Client: The target is an ArsR family transcriptional regulator from Nocardia, with this sequence: MPELSELLASLPRLKLVAFLEGCGEAEFGVIARLCELNKSTMSKAMTVLEDAGYVSVRKGYAGRRPKTWLALTDSGRRAYREHLAALTALTQSAQQNFAQMQPTPDGT

The starting minibinder is: MTLLERVRELAKRGKGSREEVIEAYKILAKYFKARAKDKRYSKKKRKIYKKMRNFAVSSRKEFEKGGDIEEFVFSYRLLQGMSLVARLL

Folding the sequences together gives this model.
């Protein structure tokens, strides 16, 4: 039975995980800009998700400039999908007035 | 095959002509422009679709300067991420 994740109830964490579910891997600054998360909020979300094993963090350099890359782990992908399934089940219980929340690949 | 299915297949294949990549970006930009103007979506959702359209336009222009198809594949994956975020809003 799918259950809501307390960790993913946070919108910044859910946005970060949803973004990575769609793209796989991306650089910290790219994620922050495209998801409209400030660096402080992004950094806190990243730390929580890494500690939970949902996101892997890889550090490197572009020249002398440090870069941080985030990727969604298999565990994080499963947690994200379970969370969305639980939200869908909850909205169906509440009389189907609410649009379903599912991952949608672009295009049809 | 729809226009979007052609773009998806190009990204999945990871090989194609420069003309195909440029056309794929134009298809994506047109698609997201239409969604950014669709008032059935919330203001927040339309804002992210506008950002996605602008991203597709900027990415095409950079590609025209000498990019390769790996850049397109990466840009396409970022747009997939933004699409899932848009569904949350």
């Amino acid at each position: 039975m799918p259950e809501l994740s307390e960790l993913l109830a946070s919108l910044p964490r859910l946005k970060l995980v949803a973004f990575l579910e769609g793209c796989g891997e991306a650089e910290f600054g790219v994620i922050a800009r495209l998801c409209e998360l400030n660096k402080s909020t992004m950094s806190k979300a990243m730390t929580v998700l890494e500690d939970a094993g949902y996101v892997s963090v890889r550090k490197g350099y572009a020249g002398r400039r440090p870069k941080t890359w985030l990727a969604l782990t298999d565990s994080g992908r499963r947690a994200y999908r379970e969370h969305l399934a639980a939200l869908t089940a909850l909205t169906q219980s509440a009389q189907q007035n609410f649009a379903q929340m599912q991952p949608t690949p672009d295009g049809t | 095959m729809t226009l979007l299915e052609r773009v998806r297949e190009l990204a999945k294949r990871g090989k194609g002509s420069r003309e195909e990549v440029i056309e794929a970006y134009k298809i994506l930009a047109k698609y997201f422009k239409a969604r950014a103007k669709d008032k059935r979506y919330s203001k927040k959702k339309r804002k992210i679709y506008k950002k996605m359209r602008n991203f597709a336009v900027s990415s095409r222009k950079e590609f025209e300067k000498g990019g390769d198809i790996e850049e397109f594949v990466f840009s396409y994956r970022l747009l997939q991420g933004m699409s899932l975020v848009a569904r949350l809003l």

Consultant: All structures and changes in binding here are computed, not measured.

Client: Do the binder replacements K47->R, K51->R, Q80->H and L84->H cost us any binding?

Consultant: No, predicted binding improves. Both helix 3 arginines keep the lysines' salt bridges to the target's E36, and R51 adds a hydrogen bond to the target's R33 backbone. On helix 4, H80 still touches the target's G22 and now bonds to its backbone, while H84 keeps the target's A18 and G22 but loses E21. The added bonds may explain the gain, though no replacement is isolated. This becomes the template, the design we build on.

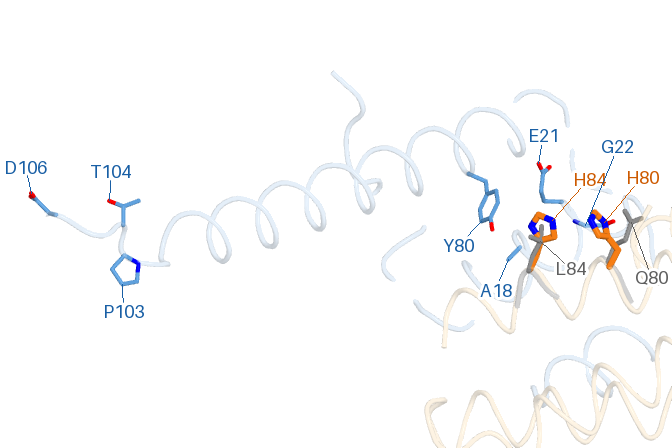
L84->H and Q80->H near the target's A18, E21 and G22, with old side chains gray, new ones orange and target residues blue. Each close-up shows one of several predicted models, with close polar atoms joined by dashes; only those that persist from model to model count as bonds in the text.

Client: True or false: with R47->K and G81->V, the binder no longer binds as well as the template.

Consultant: True, predicted binding is far worse, with no reliable docking. Lysine at 47 already paired with the target's E36 in the starting binder, so valine is the likelier culprit. G81 on helix 4 lies close to the target's A18, F19, G22 and C23, where a branched side chain may not fit.

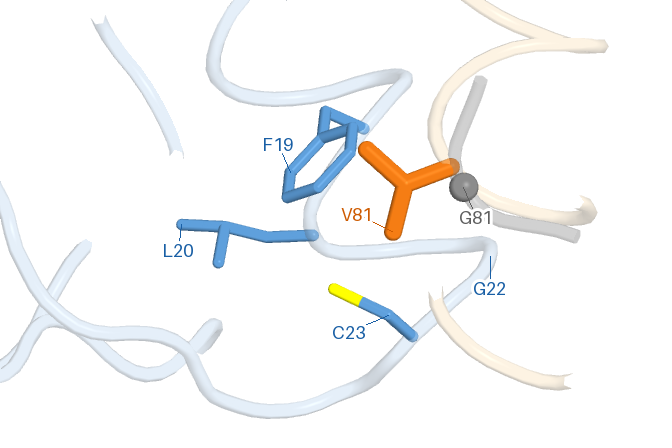
G81->V laid onto the template's pose, near the target's F19, L20, G22 and C23.

Client: Would N54->D and S58->E hurt the binder's grip?

Consultant: No, they should improve it. Neither helix 3 position holds a steady target contact before or after. The binder's R51 gains packing against the target's L34 and loses its bond to the R33 backbone, which does not clearly explain the gain. Both replacements join the template.

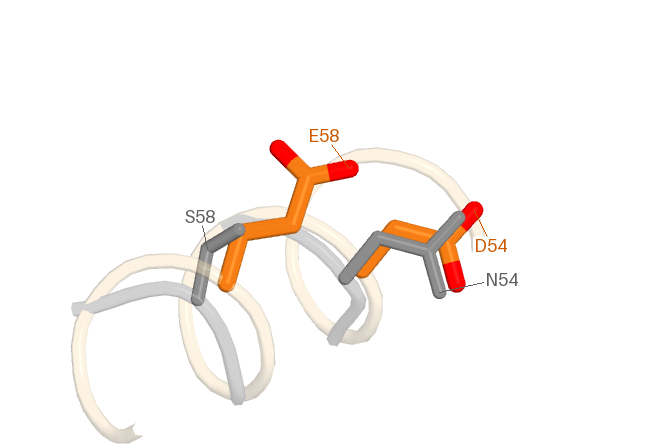
N54->D and S58->E, with no target residue close enough to draw.

Client: Evaluate F32->K and Y49->H: better binder, worse binder, or equivalent?

Consultant: A better binder, by prediction. These positions, on helices 2 and 3, have no lasting contact with the target in either form. The binder's V85 newly packs against the target's A18, so the effect may be indirect. We carry both forward.

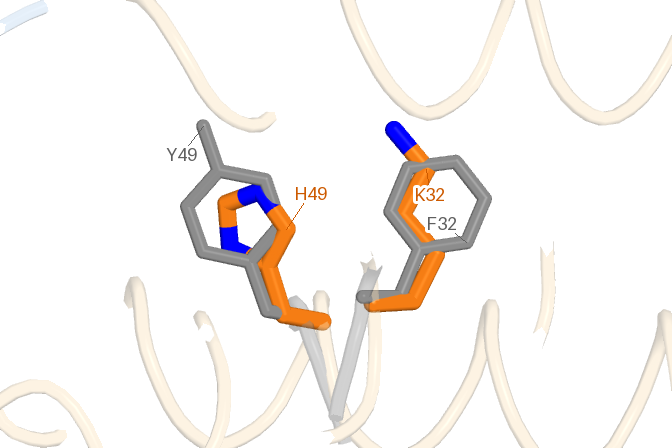
F32->K and Y49->H, with no target residue within drawing range.

Client: Is binding worse or better with I48->T, H80->Q, G81->V and H84->M?

Consultant: Far worse in the model, which finds no convincing placement. The binder's I48 only grazes the target's L34, but both histidines touch the target's G22, and H80 bonds to its backbone. Valine at 81 appears in a failed design again, which fits crowding without proving it.

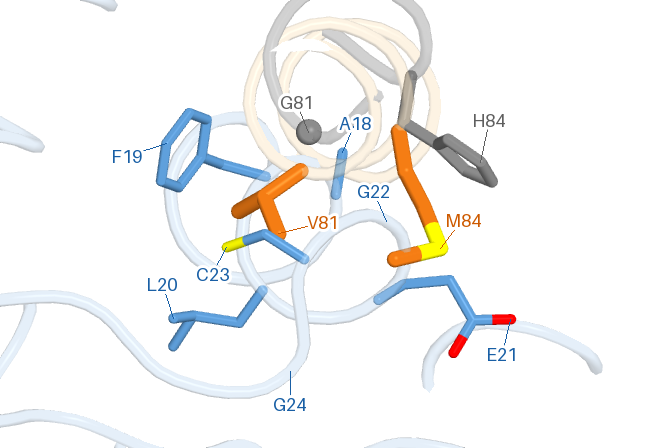
H84->M and G81->V overlaid on the template's pose, beside the target's A18, F19, G22 and C23.

Client: Do R77->F and L88->N leave binding unchanged?

Consultant: No, predicted binding drops sharply and the pose becomes uncertain. On the template's helix 4, R77 rests against the target's C23, and L88 against its L14 and A18. Polar asparagine probably suits that greasy patch poorly, though the rigid ring at 77 could also contribute.

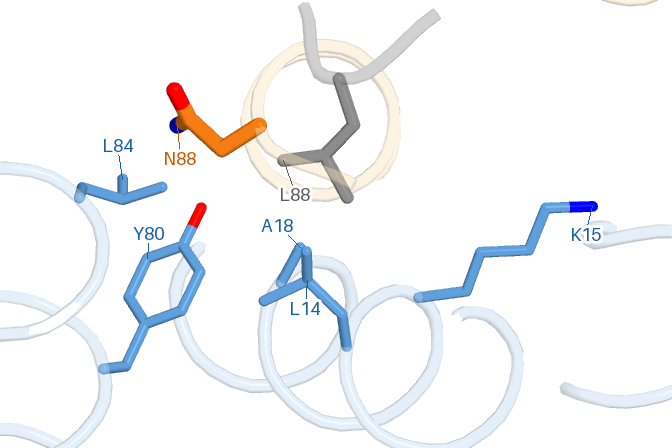
L88->N placed on the template's pose, near the target's L14, K15 and A18.

Client: Is there a binding cost to I48->T, R51->Y, H80->Y and L89->P?

Consultant: Yes, a large predicted loss, with no dependable complex. Tyrosine cannot reproduce R51's salt bridge to the target's E36, and it may miss H80's bond to the target's G22 backbone. The binder's I48 and terminal L89 only brush the target's L34 and K15, respectively. The blame cannot be divided among them.

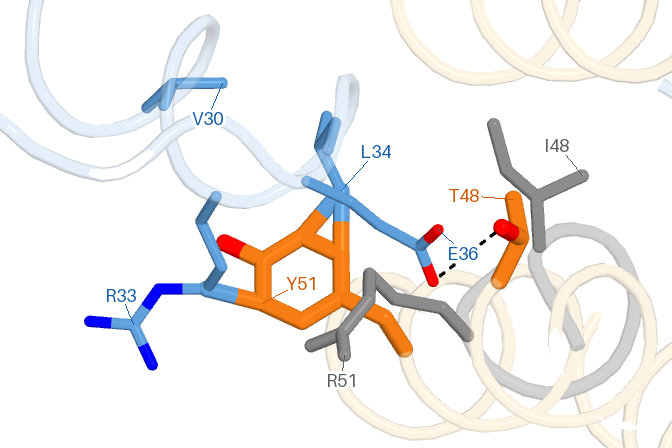
R51->Y and I48->T near the target's V30, R33, L34 and E36.

Client: True or false: L78->R, H80->A, S83->A and H84->L make the binder less effective than the template.

Consultant: True, it is expected to bind less well. On helix 4, R78 keeps leucine's contacts with the target's V30 and L34 but loses F19. A80 still touches the target's G22, yet its methyl group cannot bond to the backbone. A83 picks up the target's G107, and the new L84 trades G22 for E21. The missing hydrogen bond is one plausible cause.

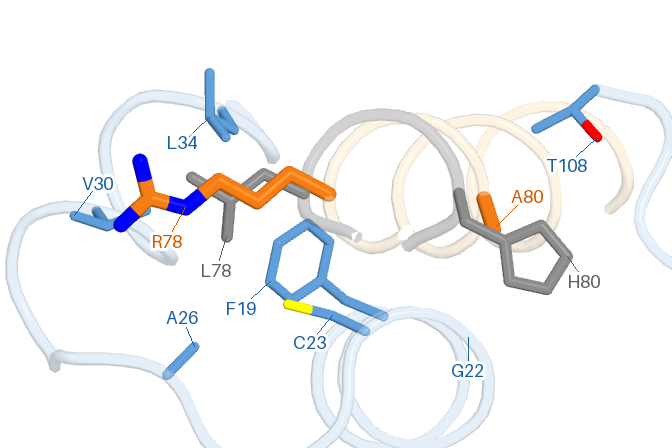
L78->R and H80->A among the target's F19, G22, V30 and L34.

Client: Would F55->M, L78->I, M82->Q and L88->M weaken the grip?

Consultant: Yes, severely, according to the prediction, and no trustworthy pose remains. All these positions meet nonpolar target residues in the template: F55 touches L34, L78 touches F19, V30 and L34, M82 touches F19 and L34, and L88 touches L14 and A18. Reshaping them together, with a polar amide at 82, probably spoils the fit.

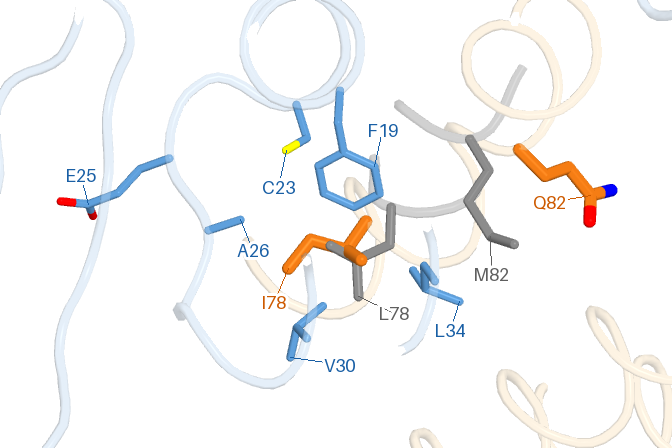
L78->I and M82->Q near the target's F19, V30 and L34.

Client: How do L3->K and L78->D rate: better, worse, or equivalent?

Consultant: Far worse, as modelled, with no settled binding position. The binder's L78 covers the target's F19, V30 and L34, and a short, charged aspartate offers less packing there. L3 on helix 1 has no steady target contact, but lysine might disturb the binder's own fold. Either replacement could be responsible.

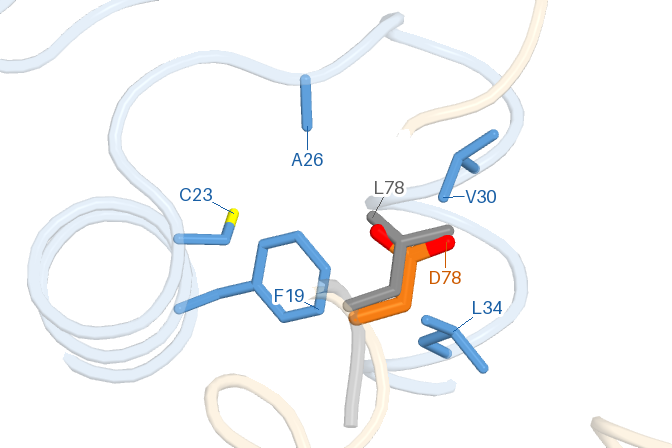
L78->D beside the target's F19, V30 and L34.

Client: Does binding get worse or better with Y41->L, R51->K, H84->L and R87->A?

Consultant: Worse, the prediction says. K51 still touches the target's E36 but loses arginine's salt bridge and its packing on L34. The binder's L84 adds the target's E21, while V85 and L88 both slip off the target's A18. Positions 41 and 87 make no steady target contact either way. The lost charge pair may matter, so the template keeps R51.

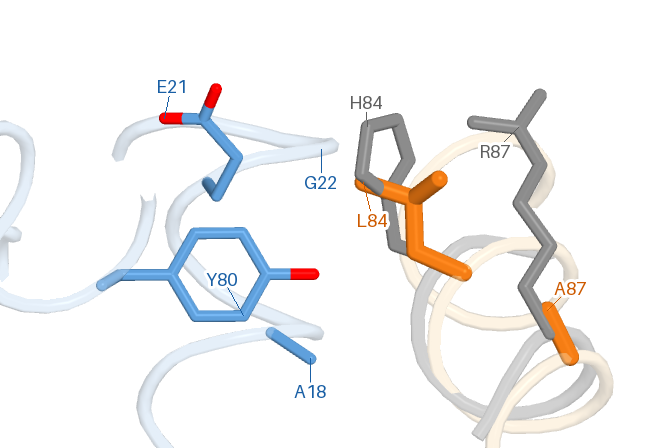
H84->L and R87->A, with the target's A18, E21, G22 and Y80.

Client: Does binding stay the same with M82->P and H84->E?

Consultant: No, computed binding falls steeply, and the docking is unreliable. Proline tends to break helices, and here it removes M82's packing against the target's F19 and L34. Glutamate replaces a ring lying on the target's A18 and G22, and may be repelled by the target's nearby E21.

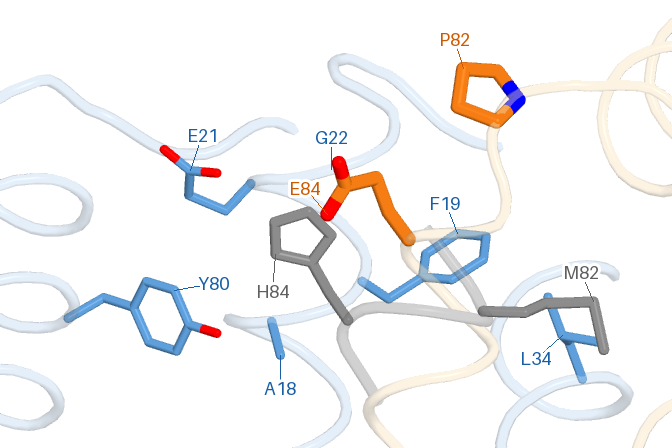
H84->E and M82->P near the target's A18, F19, E21 and L34.

Client: Do we give up any binding with I48->Q, R77->A, M82->I and H84->R?

Consultant: Yes, a great deal is predicted to go, and no pose is credible. Alanine shortens the side chain touching the target's C23, and branched isoleucine may not reach the target's F19 and L34 as methionine does. H84's packing and I48's marginal contact are also altered, so the cause remains open.

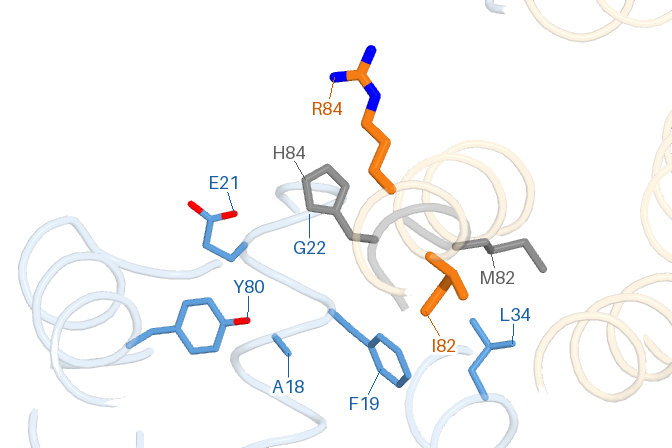
H84->R and M82->I, with the target's A18, F19, G22 and L34.

Client: True or false: with I22->V, F74->Q, L78->D and R87->A, the binder falls short of the template.

Consultant: False; it is predicted to bind better. On helix 4, F74 had no steady target contact, whereas Q74 bonds to the backbone of the target's E25 and packs against W69, both in strands. D78 keeps only the target's V30, and positions 22 and 87 stay out of contact. Elsewhere, the binder's E58 forms a salt bridge with the target's R33, F55 reaches V30 and M82 reaches C35, though H80 and H84 lose some packing.

These new contacts may offset the loss of leucine. Since aspartate at 78 also appeared in a failed design, its effect probably depends on the accompanying replacements. All four enter the template.

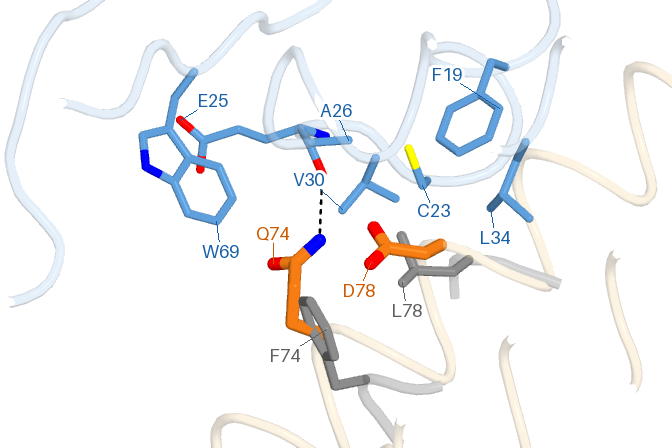
L78->D and F74->Q near the target's E25, V30, L34 and W69.

Client: Would D54->Q, E58->Y, H80->T and M82->W loosen the binder's hold?

Consultant: Yes, greatly, in the model, and the binder shifts position. Q54 loses a faint contact with the target's R33, and Y58 loses the salt bridge to it. T80 touches the target's G22 without the backbone bond. Bulky W82 bonds to the target's L34 backbone but gives up F19 and C35. The binder's R51 and Q74 also lose their bonds to the target's backbone, so one new bond seems poor compensation.

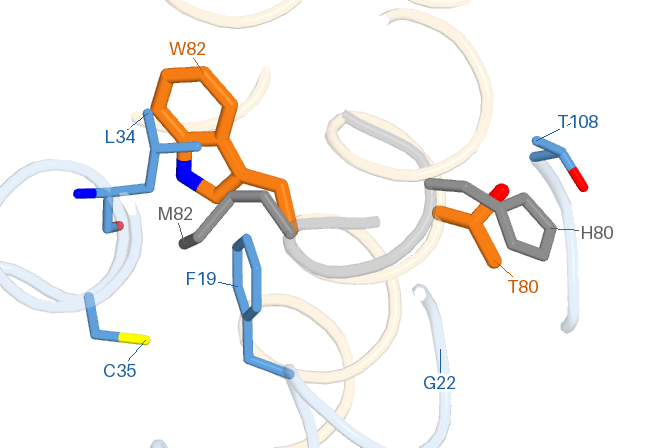
M82->W and H80->T near the target's F19, G22, L34 and C35.

Client: Evaluate K44->A and E70->K: better, worse, or equivalent?

Consultant: A worse binder, by prediction. Neither position, on helices 3 and 4, steadily touches the target before or after. The binder's L89 loses its packing on the target's K15, but the contacts give no clear link to the replacements. The template stays.

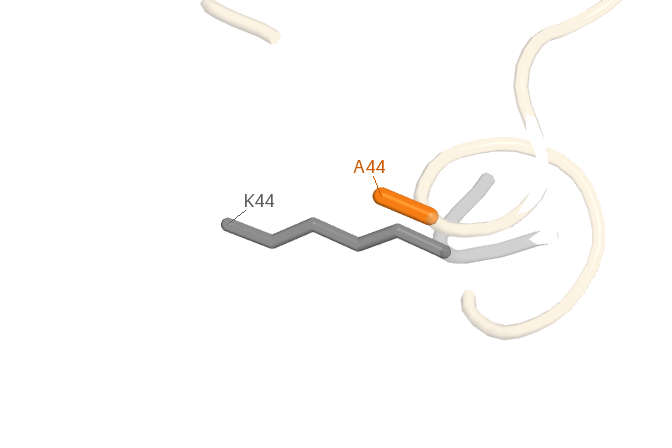
K44->A, with no target residue near enough to show.

Client: Which design is best overall?

Consultant: The template completed by I22->V, F74->Q, L78->D and R87->A. It is predicted to bind far better than the starting binder, with a confidently modelled interface. Its sequence is: MTLLERVRELAKRGKGSREEVVEAYKILAKYKKARAKDKRYSKKKRRIHKRMRDFAVESRKEFEKGGDIEEFVQSYRDLHGMSHVAALL

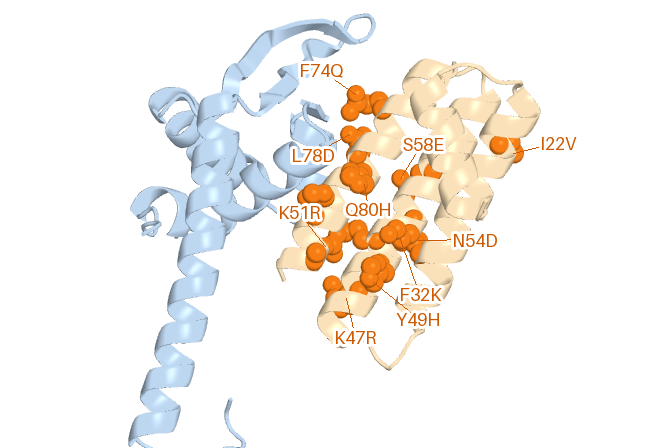
The whole final complex, with the target pale blue, the binder pale orange and side chains that differ from the start as orange spheres.

Client: What does this target want from a binder?

Consultant: The predictions favor a nonpolar center with polar contacts around it. The binder's F55, M82, V85 and L88 cover the target's L14, A18, F19, V30 and L34, with flexible methionine preferred at 82. On helix 3, they favor arginines at 47 and 51 facing the target's E36, and glutamate at 58 facing its R33. On helix 4, they favor glutamine at 74 and histidine at 80, bonding to the target's backbone at E25 and G22, plus histidine at 84 and glycine at 81. Position 78 can take aspartate, at least in the design containing Q74.

They argue against valine at 81, proline, polar or bulky residues at 82, asparagine at 88, and giving up the salt bridges or backbone bonds. Because every design combines replacements, these preferences are inferences about each position.